Side-chain changes in an antibody Fv against an alphaproteobacterial protein

The target is a protein of unassigned function from Alphaproteobacteria, or possibly one domain of it.

Target sequence: MPYTLQRLAAGSYDLLLDGDVVGSVVRSLSKGGDVRGWYAELLEAAPPLPAPFTQEAHRFDTLDDTLAWLGGAQIEGGV

Starting Fv: VH: QVQLVQSGAEVKKPGASVKVSCKAFGYTFTSYGIHWVRQAPGQGLEWVGWINPNSGNTNYAQKFQGRVTMTRDTSISTAYMELSRLRSDDTAVYYCARLDFDLEKLDIWGQGTMVTVSS VL: DIQMTQSPSSVSASVGDRVTIACRASETILKYLNWYQQRPGKAPQLLIYAASKLQSGVPSRFSGSGSGTDFTLTINSLQPEDFATYYCQQAWYEPFTFGGGTKLEIK

Here is the predicted structure of the unmutated complex.
């Protein structure tokens, strides 16, 4: 089942699996305002975790890398 | 052809409300954001707020909180902006624009709707 | 809110000239900066996104550069149709804020 993202604001998305919000995808900033990364995070980290998650949160350099890691996740029906 | 088509010009009295429509053509309406930007005569561009047409979620600039409501009807691919308790300084052209959720760009704009508020 | 300061407010130039327009953000926005062209009586049109990426259908004489707080739009070999007002806009956080605009007049 593919993940989808729903934009809440610039740099902030709900992460959906099977229509349910299961987590978030957000960009994170350093104190100086630089992007430290993009994080895919689960609301609940109770096993069994939904693939490809192996822990509560995973960090990526870019949004595109995050989407690819989620199995080609689409943003609100985008191709 | 991808485009946004807005409703026609409006003339209103202070204290009234106005509802502007923005109909999308040529793309999947729920796959992009709709932002509203206004421009007073001879002035620059001012962001009013946005709606996610898929979820219905909205966010408004602080100066419009409590006076603006953004809605949509996905069955006719149309977004709406309603501004209440109108004042003369609300006189402006109101634009809707499509947001690319990935790239954060307003790549398609409606033709604009002139709203004139005068006594 | 992120304030966007644009300079100059107006510029007069000849066909064939190179024109540079500056935009400064009140805090870092990395490369989340868009440029728009607005011809008189028309809606704005996207020229540049992500500071330097050219929108599809925009002539290659337009280019953008910058990162952080300081950005420029450059028009090489100015054409008569480039008479317009140009706006920068930050796409880092809502509310999306715009520069005050630069009116380009062709001599």

The site spans the strand and loop residues from Q6 to Y13, a patch between R27 and W38, a helix around D64, and the tail from I75 to V79. Target residues have no prefix, while H: and L: mark the binder's heavy and light chains, each numbered sequentially. All structures and binding outcomes here are computed, not measured. Each candidate is made from and compared with the baseline, the best design so far.

1. H:S31 in CDR-H1 hydrogen-bonds to the E76 backbone, while H:E104 in CDR-H3 forms a salt bridge with R7 and rests against A10. Could you say whether H:S31N with H:E104D is favourable for binding?

Prediction: No, unfavourable. The complex cannot be modelled reliably. Aspartate keeps the charge but is one carbon shorter, so it may struggle to reach R7.

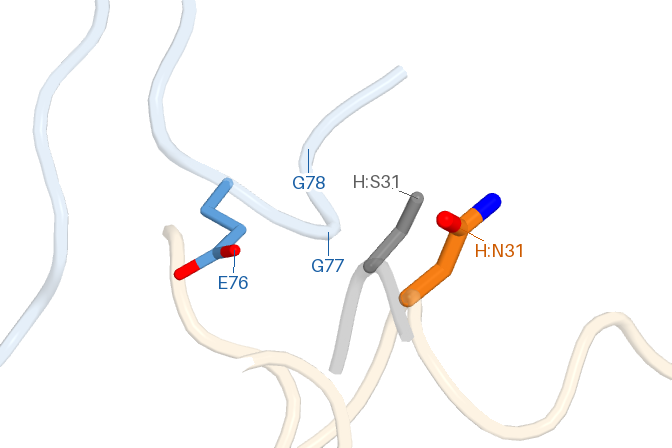
H:S31N beside E76, G77 and G78, with the old side chain gray, the new one orange and target residues blue. Here and below, any dashes link polar atoms that lie close in one sampled model; the text follows the consensus of the predictions, so the two can differ.

2. In CDR-H3, H:D102 lies near the like-charged D64, and H:E104 pairs with R7. What is the net effect of H:D102G with H:E104G?

Prediction: A net loss in binding. No dependable arrangement emerges. Any relief of repulsion is probably outweighed by the missing salt bridge or a floppier loop.

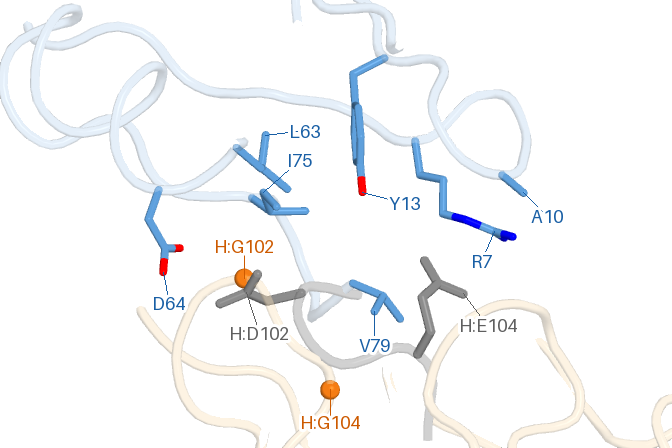
H:D102G and H:E104G with R7, A10 and D64.

3. H:F101 in CDR-H3 lies against R7, I75 and E76, and its backbone hydrogen-bonds to Y13. L:E94 in CDR-L3 pairs with R7, touches A9 and hydrogen-bonds to the A10 backbone. Is H:F101E with L:E94D beneficial, detrimental or neutral?

Prediction: Detrimental. The binder's placement is uncertain. Trading an aromatic ring for an acid beside E76 plausibly costs packing and adds repulsion, and L:D94 has less reach.

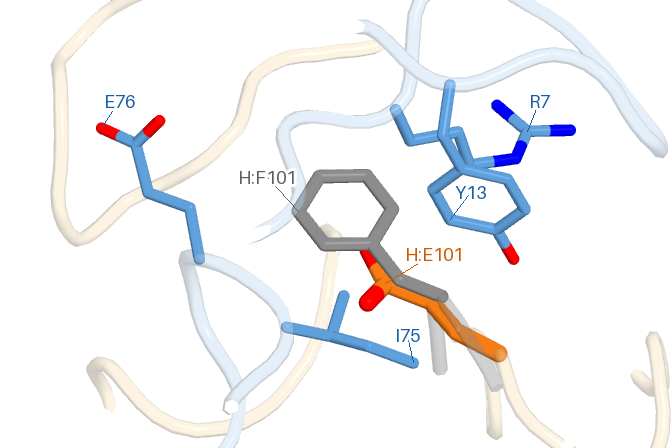
H:F101E among R7, Y13, I75 and E76.

4. H:E104 pairs with R7, whereas L:T28 in CDR-L1 has no consistent contact. Does H:E104Y with L:T28S make the association less stable?

Prediction: Yes, less stable. The new contacts are unresolved, but a bulky, neutral tyrosine cannot reproduce the salt bridge, which is the likelier cause.

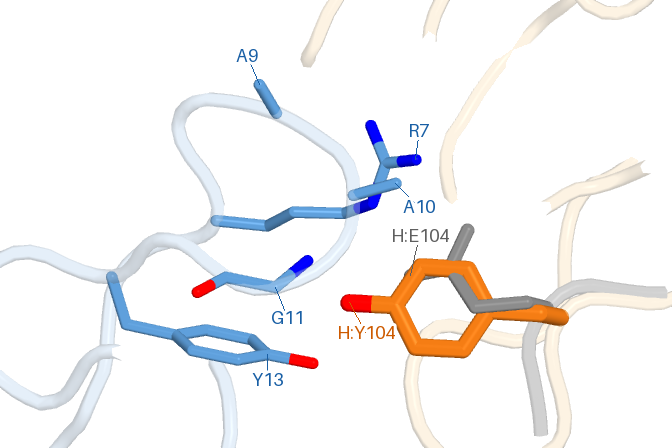
H:E104Y overlaid on the baseline pose, near R7, A10 and Y13.

5. L:Y93 in CDR-L3 only grazes A10 and R27, while H:E104 offers R7 a negative charge. Does the variant with H:E104R and L:Y93K bind more tightly than the baseline?

Prediction: No, less tightly. No trustworthy complex results. Both new side chains are positive and may be repelled by R7 and R27.

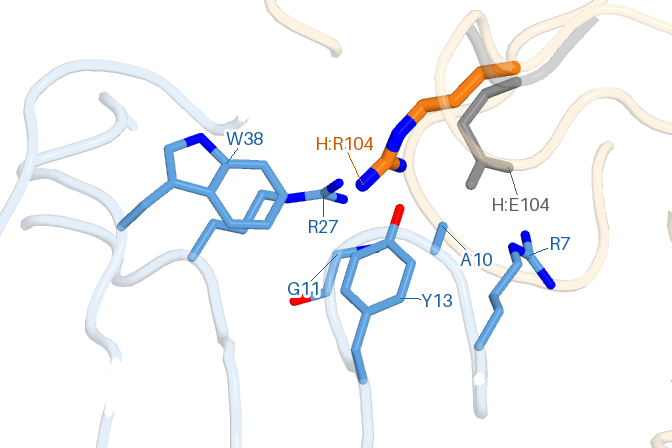
H:E104R overlaid on the baseline pose, near R7, R27 and W38.

6. H:S31 bonds to the E76 backbone. L:W92 in CDR-L3 contacts R27, L29 and V35, and its backbone hydrogen-bonds to R27. In which direction, if any, does binding move with H:S31R and L:W92F?

Prediction: Upward: binding improves, and this becomes the baseline. H:R31 hydrogen-bonds to the G78 backbone, and L:F92 keeps the R27 and L29 contacts while giving up V35. Arginine's reach may suit the tail, or the smaller ring may fit better.

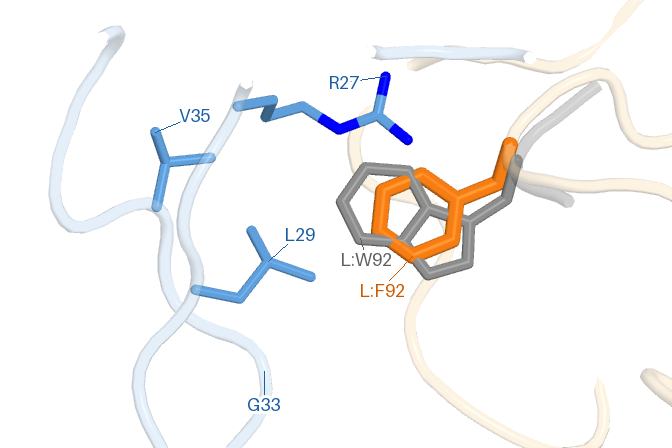
L:W92F beside R27, L29, G33 and V35.

7. H:Y32 in CDR-H1 makes no lasting contact, and H:E104 still engages R7 and A10. Is H:Y32V with H:E104N favourable for binding?

Prediction: No, strongly unfavourable. The binder finds no reliable position. Asparagine lacks the charge to pair with R7, and valine could also alter the shape of CDR-H1.

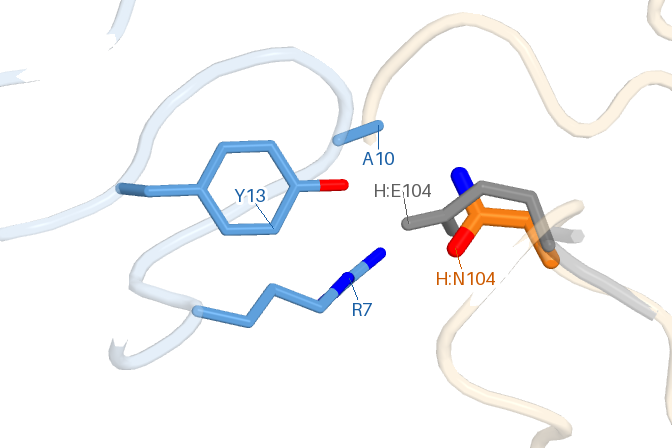
H:E104N overlaid on the baseline pose, near R7, A10 and Y13.

8. H:W50 in CDR-H2 leans against R7, and L:T28 now touches G33. What is the net effect of H:W50E with L:T28E?

Prediction: A large net gain in binding, and both changes are kept. H:E50 forms a salt bridge with R7, and L:E28 contacts L29. Elsewhere, H:N57 and H:N59 gain hydrogen bonds to the L8 backbone, and L:F96 meets A10. Replacing the large ring with an acid may both complement R7 and let neighbours approach the strand, though neither change is tested alone.

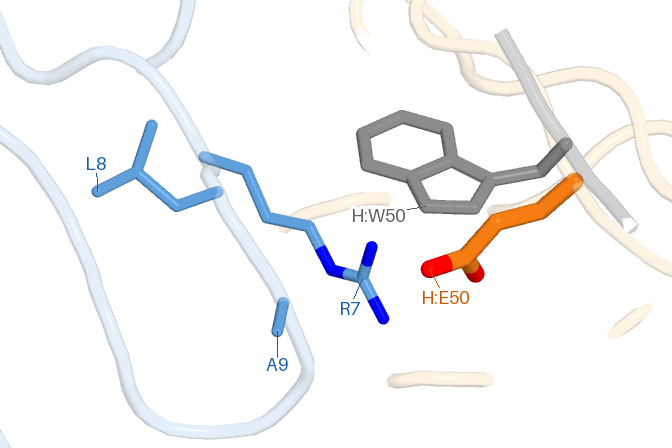
H:W50E beside R7, L8 and A9.

9. H:N57 in CDR-H2 bonds to the L8 backbone, and L:E94 engages R7, A9 and A10. Which label fits H:N57V with L:E94Y: beneficial, detrimental or neutral?

Prediction: Highly detrimental. The geometry is left uncertain. Valine has no side-chain hydrogen bonding and tyrosine no charge, so two holds on one target segment are probably lost.

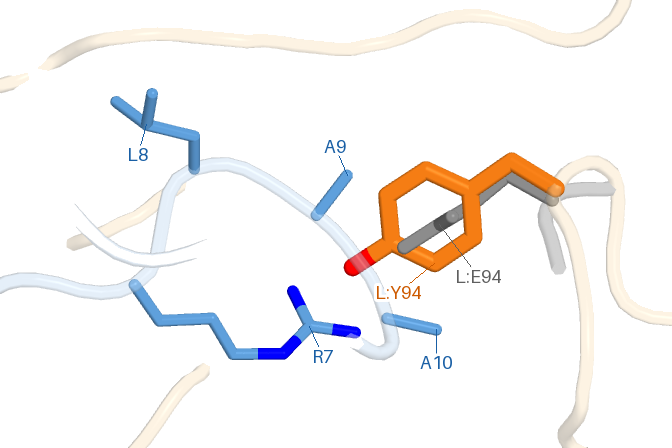
L:E94Y overlaid on the baseline pose, along R7 to A10.

10. H:R31 bonds to the G78 backbone, and L:F92 sits against R27 and L29. Does restoring the starting residues, through H:R31S and L:F92W, make the association less stable?

Prediction: Yes, much less stable. There is no convincing complex to inspect, but the result suggests that at least one of H:R31 and L:F92 still matters in this baseline.

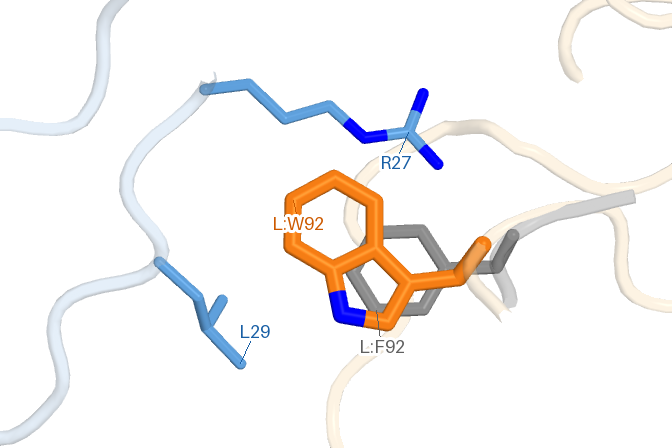
L:F92W beside R27 and L29.

11. H:N52 in CDR-H2 hydrogen-bonds to E76 and the R7 backbone, while L:F92 contacts R27 and L29. Does the variant with H:N52E and L:F92Y bind more tightly than the baseline?

Prediction: No, far less tightly. Its contacts cannot be assigned with confidence. Glutamate removes a hydrogen-bond donor and probably repels E76, and the added hydroxyl's role is unknown.

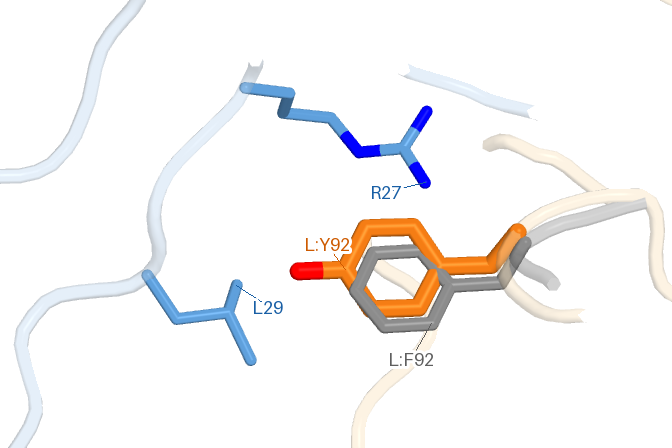
L:F92Y overlaid on the baseline pose, near R27 and L29.

12. H:D102 sits near D64 and touches I75, while L:L30 in CDR-L1 contacts L29 and R36. In which direction, if any, does binding move with H:D102K and L:L30D?

Prediction: Upward: binding improves, and both changes enter the baseline. H:K102 forms a salt bridge with D64 and still touches I75, L:D30 pairs with R36, and H:R31 gains packing against G78. Better charge matching at one or both positions is the likely reason.

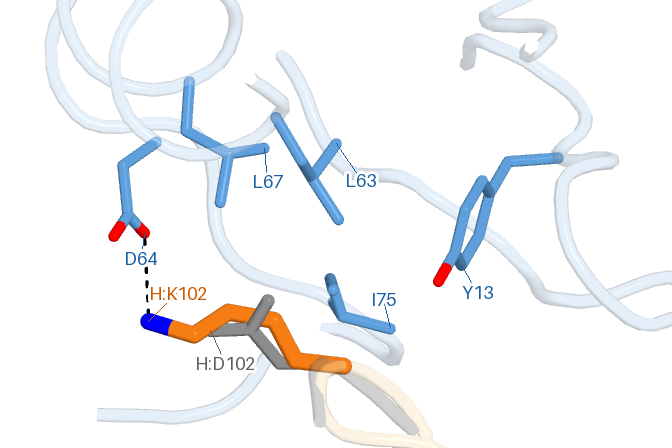
H:D102K beside L63, D64, L67 and I75.

13. H:L99 in CDR-H3 lies against R7, and L:D30 pairs with R36. Would you call H:L99R with L:D30S favourable for binding?

Prediction: No, strongly unfavourable. The model settles on no clear arrangement. The new arginine probably repels R7, and serine cannot keep the salt bridge to R36.

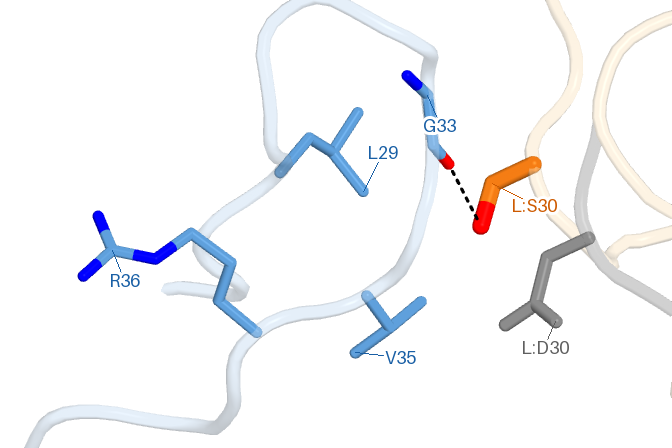
L:D30S beside L29, G33, V35 and R36.

14. H:K102 and H:E104 form salt bridges with D64 and R7, respectively. What is the net effect of H:K102G with H:E104G?

Prediction: A large net loss in binding. No credible pose is obtained. Two glycines remove both charge pairs and may also loosen CDR-H3.

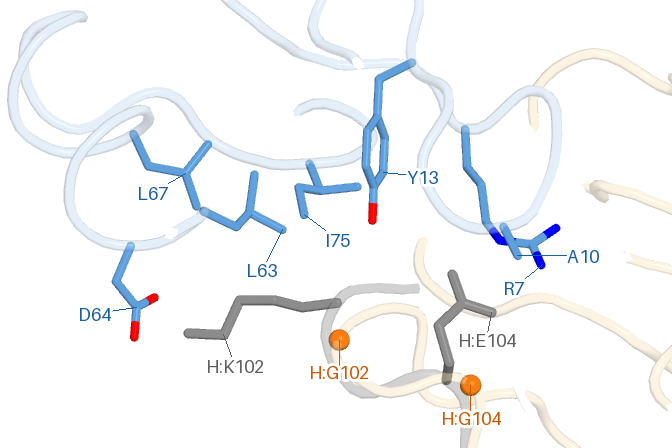
H:K102G and H:E104G overlaid on the baseline pose, near R7, A10, D64 and I75.

15. H:N57 bonds to the L8 backbone, and L:E94 holds R7, A9 and A10. Is H:N57G with L:E94D beneficial, detrimental or neutral?

Prediction: Detrimental. H:G57 has no persistent contact, L:D94 merely brushes its three partners, and L:F96 loses A10. The same charge on a shorter side chain appears insufficient, although the lost L8 bond may contribute too.

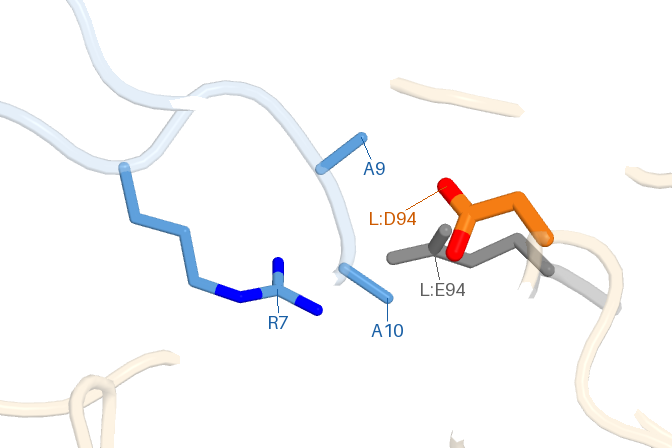
L:E94D beside R7, A9 and A10.

16. H:R31 now bonds to the E76 and G77 backbones and lies along G77 and G78, while H:E50 pairs with R7. Does H:R31V with H:E50Y make the association less stable?

Prediction: Yes, much less stable. H:V31 keeps only its contact with G78. H:Y50 touches R7 and bonds to its backbone, but the salt bridge is gone, as are the bonds from H:N59 to L8 and L:E94 to A10. The new contacts seem a poor substitute for this polar network.

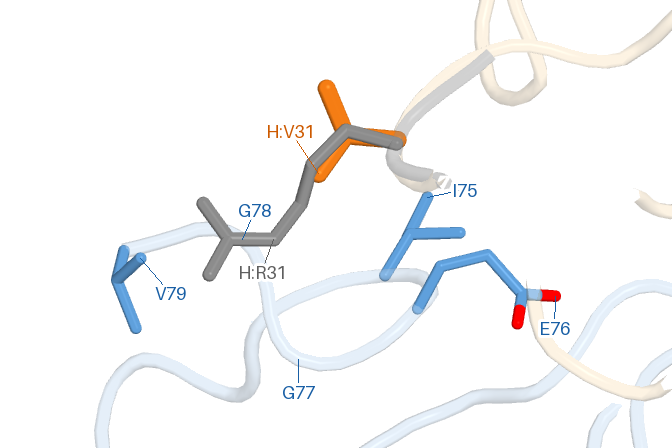
H:R31V beside the tail from I75 to V79.

17. L:E28 now only skims R36, and L:F96 in CDR-L3 rests on A10. Does the variant with L:E28D and L:F96Y bind more tightly than the baseline?

Prediction: No, less tightly. L:D28 gains a salt bridge with R36 and L:Y96 a hydrogen bond to R7, while the ring's packing against A10 and that of H:R31 against G78 disappear. These contacts do not clearly explain the loss.

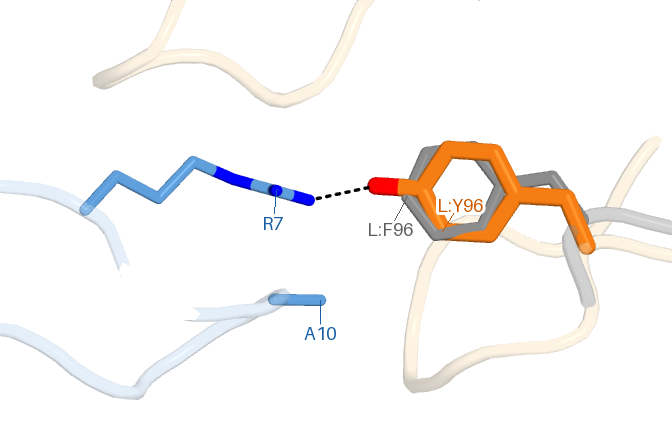
L:F96Y beside R7 and A10.

The best design overall is candidate 12, which carries H:S31R, H:W50E, H:D102K, L:T28E, L:L30D and L:W92F. Its interface is modelled with confidence, and its predicted binding is far better than that of the starting Fv.

Final Fv: VH: QVQLVQSGAEVKKPGASVKVSCKAFGYTFTRYGIHWVRQAPGQGLEWVGEINPNSGNTNYAQKFQGRVTMTRDTSISTAYMELSRLRSDDTAVYYCARLDFKLEKLDIWGQGTMVTVSS VL: DIQMTQSPSSVSASVGDRVTIACRASEEIDKYLNWYQQRPGKAPQLLIYAASKLQSGVPSRFSGSGSGTDFTLTINSLQPEDFATYYCQQAFYEPFTFGGGTKLEIK

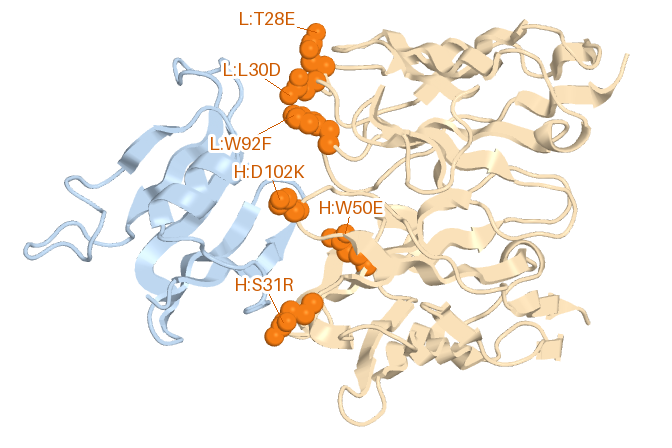
The whole final complex, with the target pale blue, the binder pale orange and side chains that differ from the start as orange spheres.

Because changes come in pairs, preferences at single positions are inferences. Above all, the predictions favour surrounding R7 with glutamates at H:50, H:104 and L:94, supported by nonpolar packing from H:L99 and H:F101. Asparagines H:N52, H:N57 and H:N59 supply hydrogen bonds to the backbone of R7 and L8. Around this centre, the predictions favour lysine at H:102 facing D64, aspartate at L:30 facing R36, arginine at H:31 along the tail, and phenylalanines at L:92 and L:96. They disfavour shortening or neutralising the glutamates around R7, placing positive charge near R7 or acid near E76, and replacing contact residues with glycine.